User: The target is an ACT domain-containing protein from a Candidatus Lokiarchaeota archaeon.

Target sequence: MSKDNSNILENFWENIYEIFERKPKRESVIKLLLQLGFSIKKIDIIDNKKEDSENKKPYKVKVYCGKVKIPTRSIADALDIDRRSVISAIEDIAEISELYKIFSNIKPAGLFLEGQNRSIIEITANSKESGIIAKVTELIADENISVRQILATDPDLDPNPKLIILTNREITGDIMAKILEVNGVETATFIKG

Starting binder: MSWEELLRFLSRNYENPETAELLKEFLLRMAARDNGGKPSPEVERAADEFYEAVVRAHEAARQ

Backbone model:
């Protein structure tokens, strides 16, 4: 790494550090955006009389989840902070090009991933049979498919215990048939993501 | 939600490899502020695992 690039990046991070170090309410906004998959977007202002130094910007910053606009009041209510703090946080992010690149490209959180070659599989099984998770994940791994997530319901809390597996690639009907042959597996269902 | 919990959530849910390193560094610096100037070892591990997970998922998706 060249000395010039290192100095520029460190000055950039020091400035960001100062902006956010004194504003703990902004941390909660940042966490919410990332956790819920909310992106920000600069929307140009047509009013040409707003060039003054009173922090009047040529744009507004709005929050979206996919195509759905998210009111800043709703974010403020969810975080139990004032709306001005939410607005200030997203404006500070938008003014810093590197942060804007991150936060303008956040996709909706969870299992709603467009155009993915991923599978979501729901398995019901006899909770008394041991090792079902290990056997199922081994079958998936043997086909060079990675397991991204496993969610298992607590059999003491859920009368219908189930296992949800998210893979990095679409699994085949052959793999599903092998999963159904695992002792203790009762159903296996492909769920559209 | 702690910074460690957020990073572990992002390991499973963040998919943009182009911004993953920058986001990792940003979150490490935010966590350092909350921990006396240095991230905890747990947060450092979670940040490394986050970045590796995003890169690995991107490479797998391109095959």

Reply: All structures and binding effects here are model predictions, so experiments might show something different.

User: What do p.Phe9Ile and p.Thr19Gly do to the binder?

Reply: They are predicted to weaken binding. Originally, Phe9 in binder helix 1 rests against target Gln35, and Thr19 in helix 2 against target Lys101 and Ile102. Both side chains shrink, but the new pose is too uncertain to interpret.

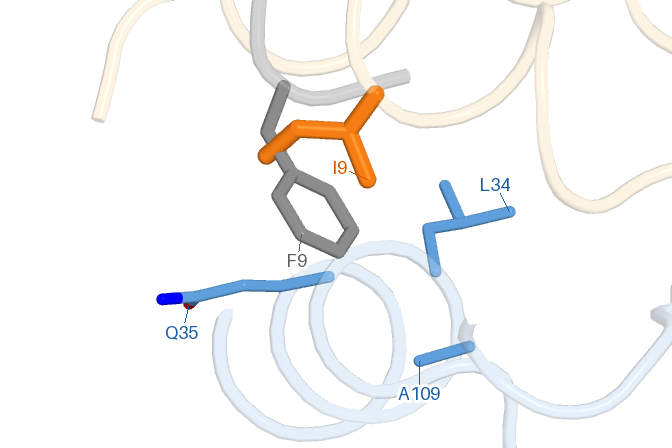
Binder p.Phe9Ile near target Leu34, Gln35 and Ala109, with the old side chain gray, the new one orange and target residues blue. These views use one predicted model apiece and draw its polar contacts as dashes; some don't hold up in repeat predictions, and the text doesn't count them.

User: What about p.Trp3Glu, p.Glu25Val and p.Arg33Asn?

Reply: Computed binding drops sharply, with no reliable pose. In the starting binder, Trp3 lies against target Glu27 and Lys31, Glu25 touches target Trp13, and Arg33 hydrogen-bonds to target Glu21's backbone. A new carboxylate near target Glu27 may be repelled.

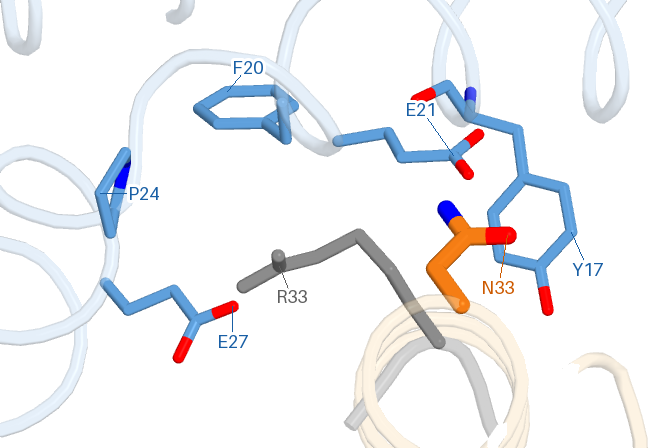
Binder p.Arg33Asn beside target Tyr17, Phe20, Glu21 and Glu27.

User: And p.Thr19Gly alone?

Reply: The calculation disfavors it. Glycine loses threonine's contact with target Lys101 and only grazes target Ile102, which may cost useful packing in this version of the binder.

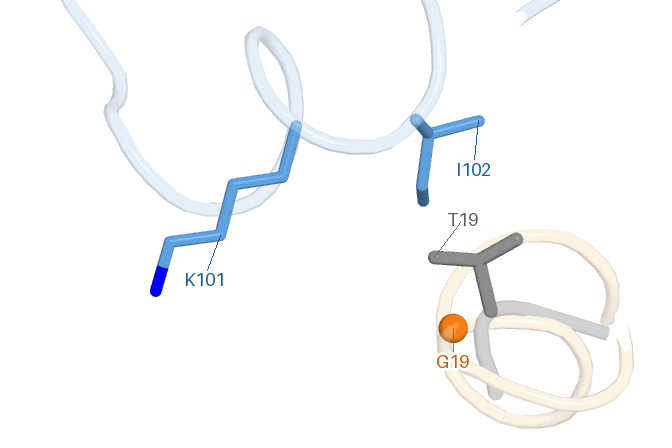
Binder p.Thr19Gly beside target Lys101 and Ile102.

User: How do p.Lys24Ala and p.His58Asn fare?

Reply: They are expected to reduce affinity. Neither position steadily touches the target before or after, so the effect seems indirect. The binder shifts, gaining a hydrogen bond from its Trp3 to target Glu27 but losing packing on target Leu34 and Gln35.

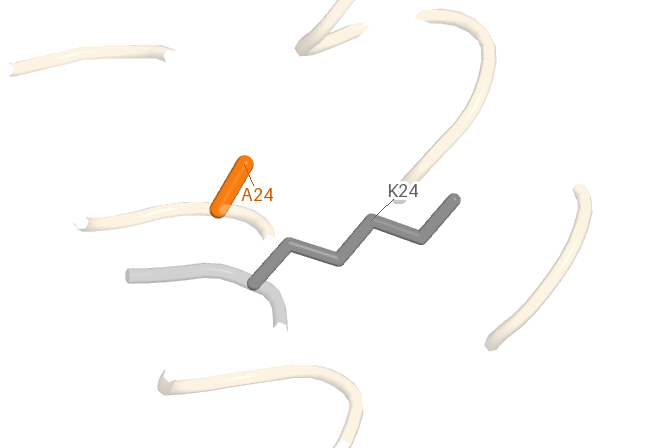
Binder p.Lys24Ala, with no target residue close enough to draw.

User: What if p.Phe9Ile is paired with p.Leu27Ala?

Reply: Computed binding goes up, making this the running best. Binder Ile9 only brushes target Gln35, and Ala27 gives up leucine's contact with target Leu34. The smaller residues may let the binder resettle: its Trp3 now reaches target Leu34, and its Tyr14 hydrogen-bonds to target Ile102's backbone.

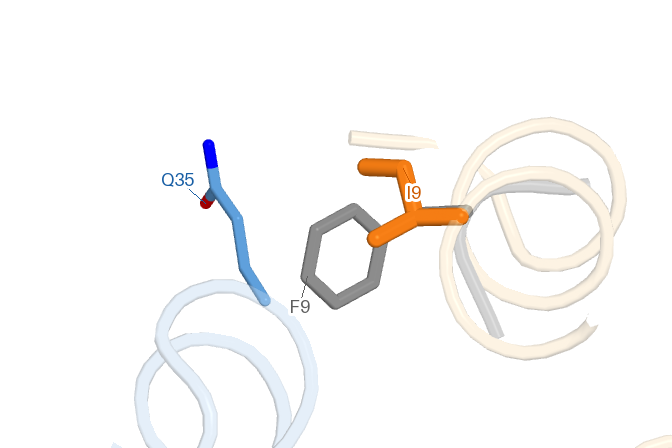
Binder p.Phe9Ile beside target Gln35.

User: Building on that, what about p.Asn13Thr, p.Glu25Ile and p.Phe26Tyr?

Reply: The calculation strongly disfavors them and leaves the pose unresolved. Binder Asn13 and Glu25 normally touch target Ala109 and Trp13, respectively. Binder Phe26, in helix 2, fills a hydrophobic pocket of target Trp13, Ile16, Phe20, Ile30, Leu99, Ile102 and Phe103, where a hydroxyl might lack a partner.

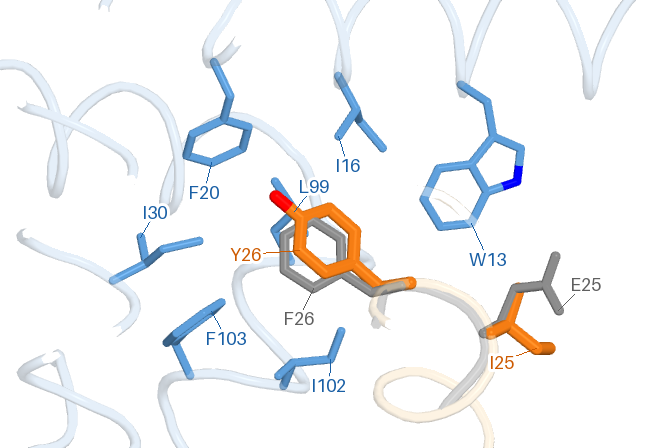
Binder p.Phe26Tyr and p.Glu25Ile with target Trp13, Phe20, Leu99 and Phe103.

User: And p.Thr19Tyr with p.Phe26Val?

Reply: These are predicted to weaken binding greatly, and the placement is doubtful. Tyrosine adds bulk where binder Thr19 meets target Lys101, while valine probably underfills the pocket that binder Phe26 occupies.

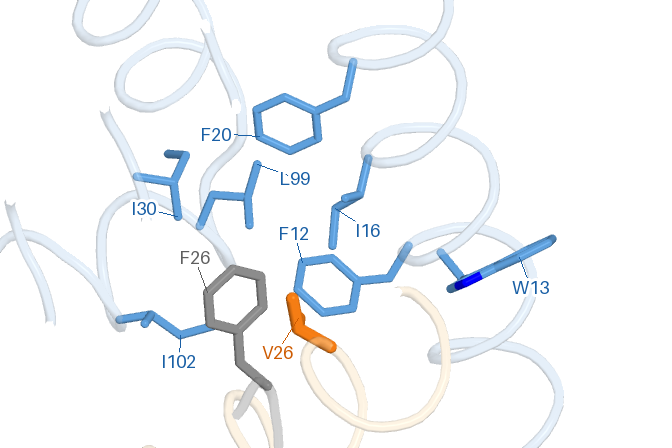
Binder p.Phe26Val among target Trp13, Ile16, Phe20 and Leu99.

User: What about p.Arg8Tyr with p.Phe26Tyr?

Reply: Computed binding falls steeply, without a dependable pose. Binder Arg8 has no lasting target contact, so suspicion rests on burying a hydroxyl at position 26, though that edit is not isolated.

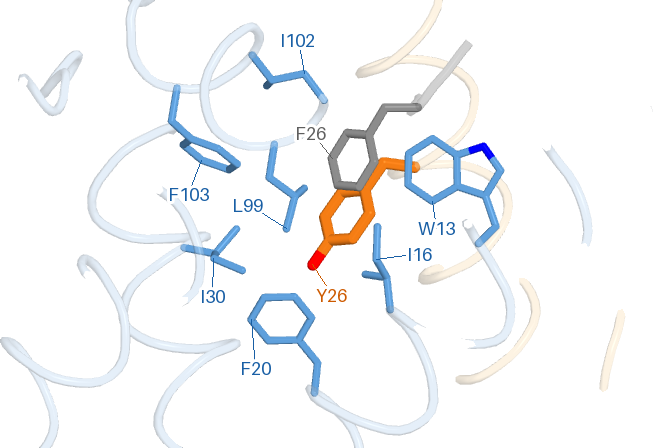
Binder p.Phe26Tyr among target Trp13, Ile30, Leu99 and Phe103.

User: How about p.Leu6Phe and p.Ile9Arg?

Reply: A large loss of affinity is expected, and the arrangement is unclear. In the running best, Leu6 sits against target Lys31 and Gln35, with Ile9 grazing the latter. Larger residues may crowd this face of binder helix 1.

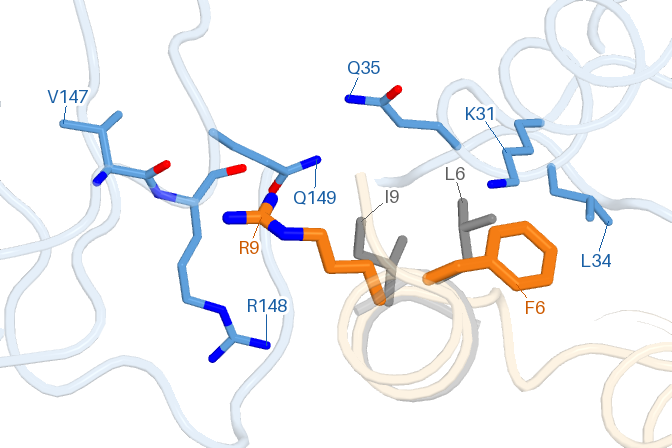
Binder p.Leu6Phe and p.Ile9Arg near target Lys31, Leu34, Gln35 and Arg148.

User: What happens with p.Thr19Gly, p.Lys24Arg and p.Arg62Ser?

Reply: They are predicted to strengthen binding, and all three enter the running best. Binder position 19 goes from packing against target Lys101 to skimming it and Ile102, while positions 24 and 62 still make no steady contact. Binder Asn13 and Tyr14 gain hydrogen bonds to the backbones of target Lys107 and Lys101, respectively, though binder Asn16 loses one to target Asn105. Glycine alone is disfavored in the starting binder, so context appears to matter.

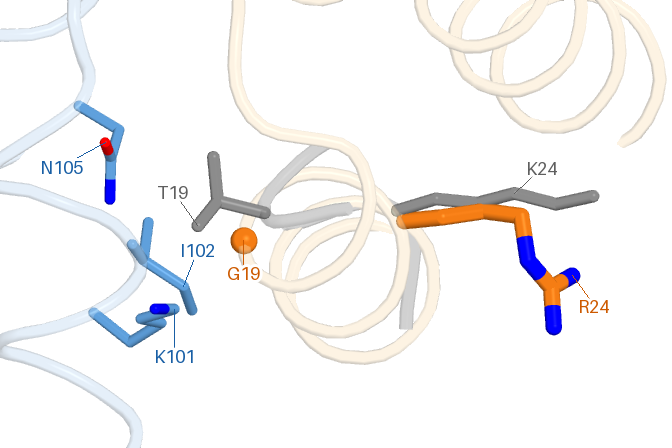
Binder p.Thr19Gly and p.Lys24Arg, with target Lys101, Ile102 and Asn105.

User: From there, what do p.Asn13Phe and p.Ala32Ile do?

Reply: They are expected to reduce affinity markedly, with no trustworthy pose. Binder Asn13 lies against target Ala109 and shares a backbone hydrogen bond with target Lys107, which a bulky ring might disturb. Binder Ala32 only brushes target Tyr17.

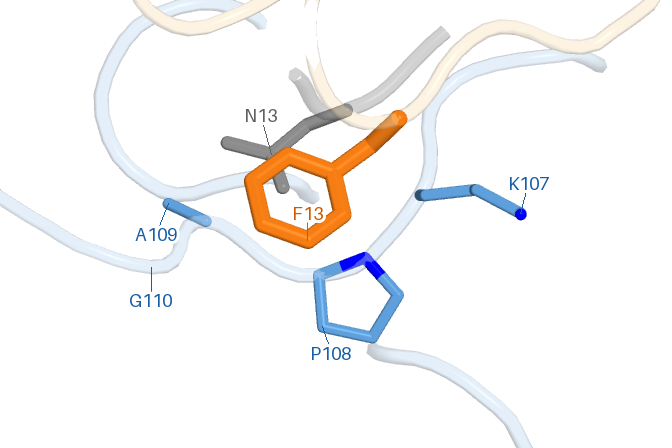
Binder p.Asn13Phe beside target Lys107, Pro108, Ala109 and Gly110.

User: And p.Met30Phe with p.Ala32Met?

Reply: The pair is heavily disfavored by the calculation, and its contacts are uncertain. Flexible binder Met30 fits against target Ile16 and Phe20, where a rigid ring may not. Added bulk near target Tyr17 could also contribute.

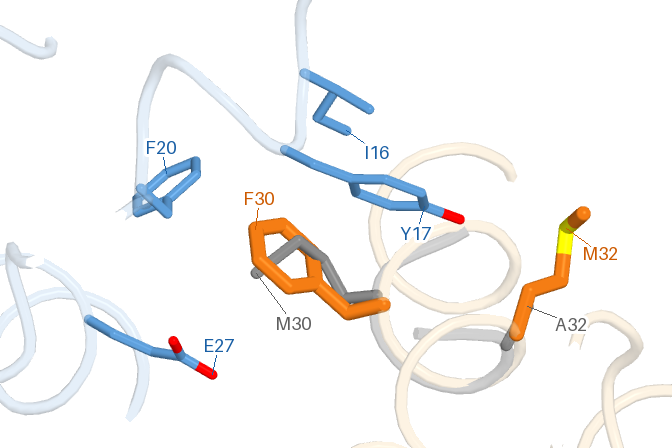
Binder p.Met30Phe and p.Ala32Met near target Ile16, Tyr17, Phe20 and Glu27.

User: What about p.Glu18Ile, p.Phe26Met and p.Arg29Phe?

Reply: Computed binding goes far down, leaving no clear pose. The edits remove binder Glu18's salt bridge to target Lys101, the pocket-filling ring, and the binder Arg29 side chain that hydrogen-bonds to target Trp13's backbone. Any of these could matter.

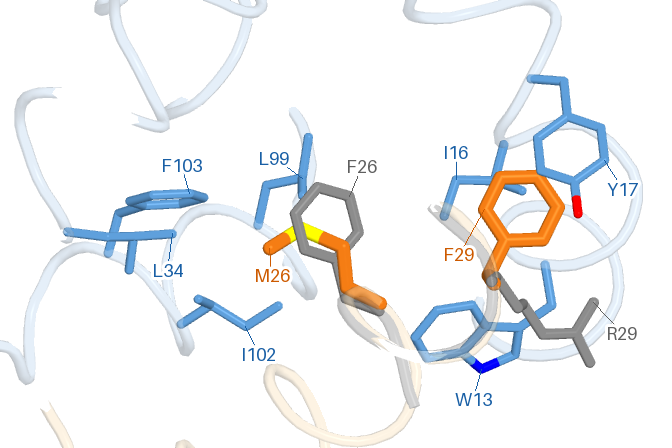
Binder p.Phe26Met and p.Arg29Phe near target Trp13, Ile16, Tyr17 and Phe103.

User: What does p.Leu23Arg do by itself?

Reply: It is predicted to weaken binding severely. Leu23, in binder helix 2, nestles against target Leu34 and Ile102. The new pose is unreliable, but a long, charged side chain probably suits that nonpolar patch poorly.

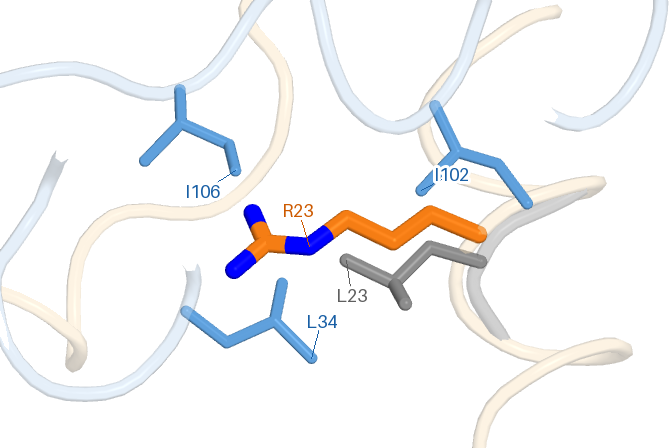
Binder p.Leu23Arg near target Leu34, Ile102 and Ile106.

User: And p.Glu18Ser, p.Phe26Leu and p.Arg33Met?

Reply: Expected affinity is much lower, and the binder cannot be placed with confidence. Its Glu18 and Arg33 can no longer form their salt bridges to target Lys101 and Glu27, respectively. Leucine is hydrophobic but may fill the pocket less fully than phenylalanine.

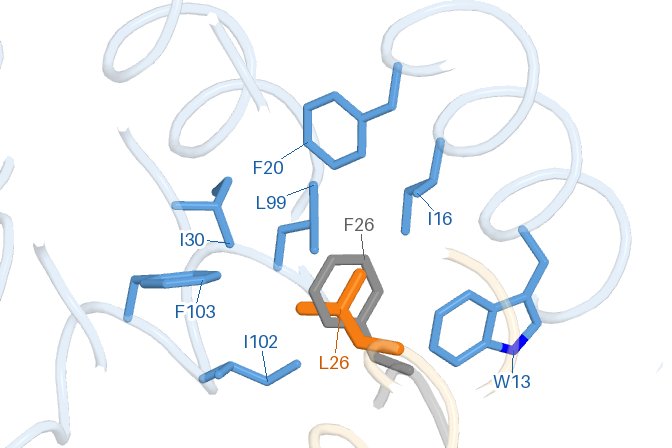
Binder p.Phe26Leu among target Trp13, Phe20, Leu99 and Phe103.

User: How does p.Leu10Ala fare?

Reply: It is predicted to strengthen binding greatly and becomes the running best. Position 10, in binder helix 1, loses its contact with target Leu34, yet binder Ile9 now packs against target Gln35 and binder Leu22 against target Trp13. Less bulk may let the helices seat better, though the contacts only partly explain so large a gain.

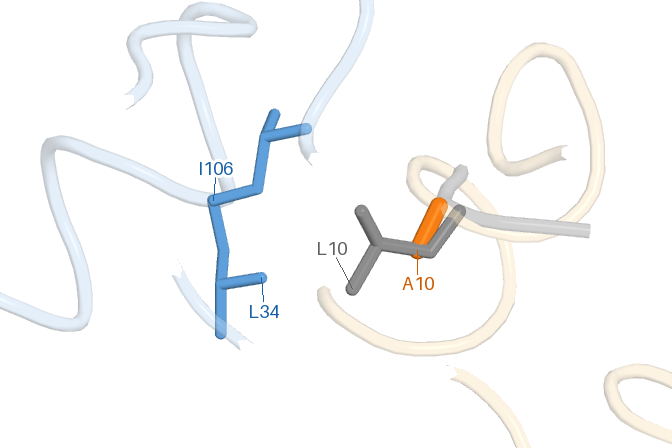
Binder p.Leu10Ala near target Leu34 and Ile106.

User: What about adding p.Leu22Ile, p.Leu23Phe and p.Arg29Asn?

Reply: The calculation strongly disfavors this variant, whose pose is in doubt. Binder Leu22 and Leu23 both meet target Ile102, and reshaping them may spoil that fit. Asparagine may also be too short to keep binder Arg29's contact with target Trp13.

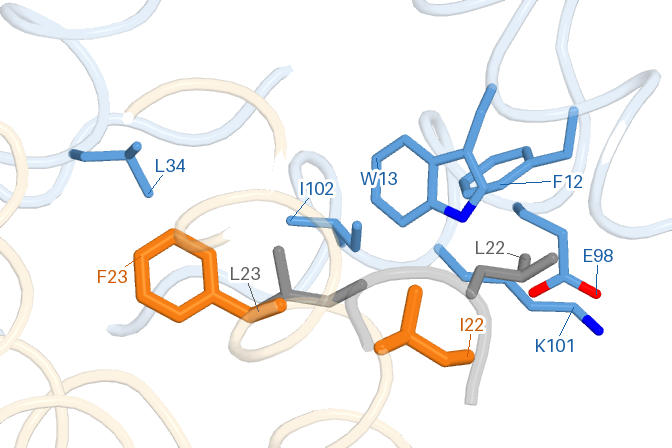
Binder p.Leu22Ile and p.Leu23Phe near target Trp13, Leu34, Glu98 and Ile102.

User: And p.Trp3Glu, p.Leu6Trp and p.Leu22Asn?

Reply: Computed binding plunges, and no pose is convincing. Binder Trp3 and Leu6 both cover target Lys31 and Leu34, while binder Leu22 touches target Trp13 and Ile102. Charge, bulk and polarity, respectively, could each disrupt this packing.

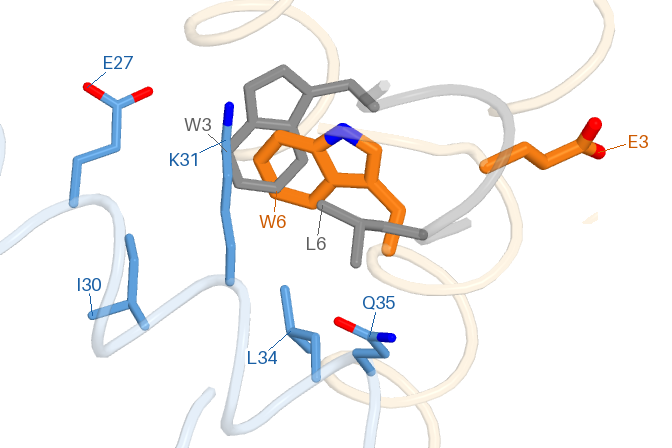
Binder p.Leu6Trp and p.Trp3Glu near target Glu27, Lys31, Leu34 and Gln35.

User: Which design is best overall?

Reply: The one carrying p.Phe9Ile, p.Leu10Ala, p.Thr19Gly, p.Lys24Arg, p.Leu27Ala and p.Arg62Ser. It is predicted to bind far more strongly than the starting binder, with a confidently modelled interface.

Its sequence: MSWEELLRIASRNYENPEGAELLREFALRMAARDNGGKPSPEVERAADEFYEAVVRAHEAASQ

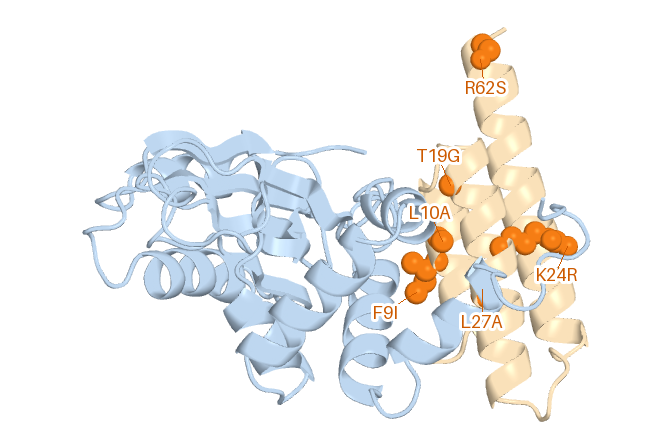
The final complex, with the target pale blue, the binder pale orange and side chains that differ from the start as orange spheres.

User: So what does this target want from a binder?

Reply: The predictions favor a hydrophobic center: binder Phe26 in the pocket lined by target Trp13, Phe20, Leu99 and Phe103, flanked by binder Leu22, Leu23 and Met30. Binder Trp3 and Leu6 cover target Lys31 and Leu34. Near that leucine, small side chains are favored at binder position 10 and, alongside Ile9, at position 27.

The edges are polar. Binder Asn13 and Tyr14 hydrogen-bond to the target backbone, and binder Arg12 and Arg33 form salt bridges with target Glu114 and Glu27, respectively.

The predictions argue against a charge at binder position 23. They also caution against replacing Phe26 or enlarging binder positions 6, 13, 30 and 32, although those edits only appear in combinations.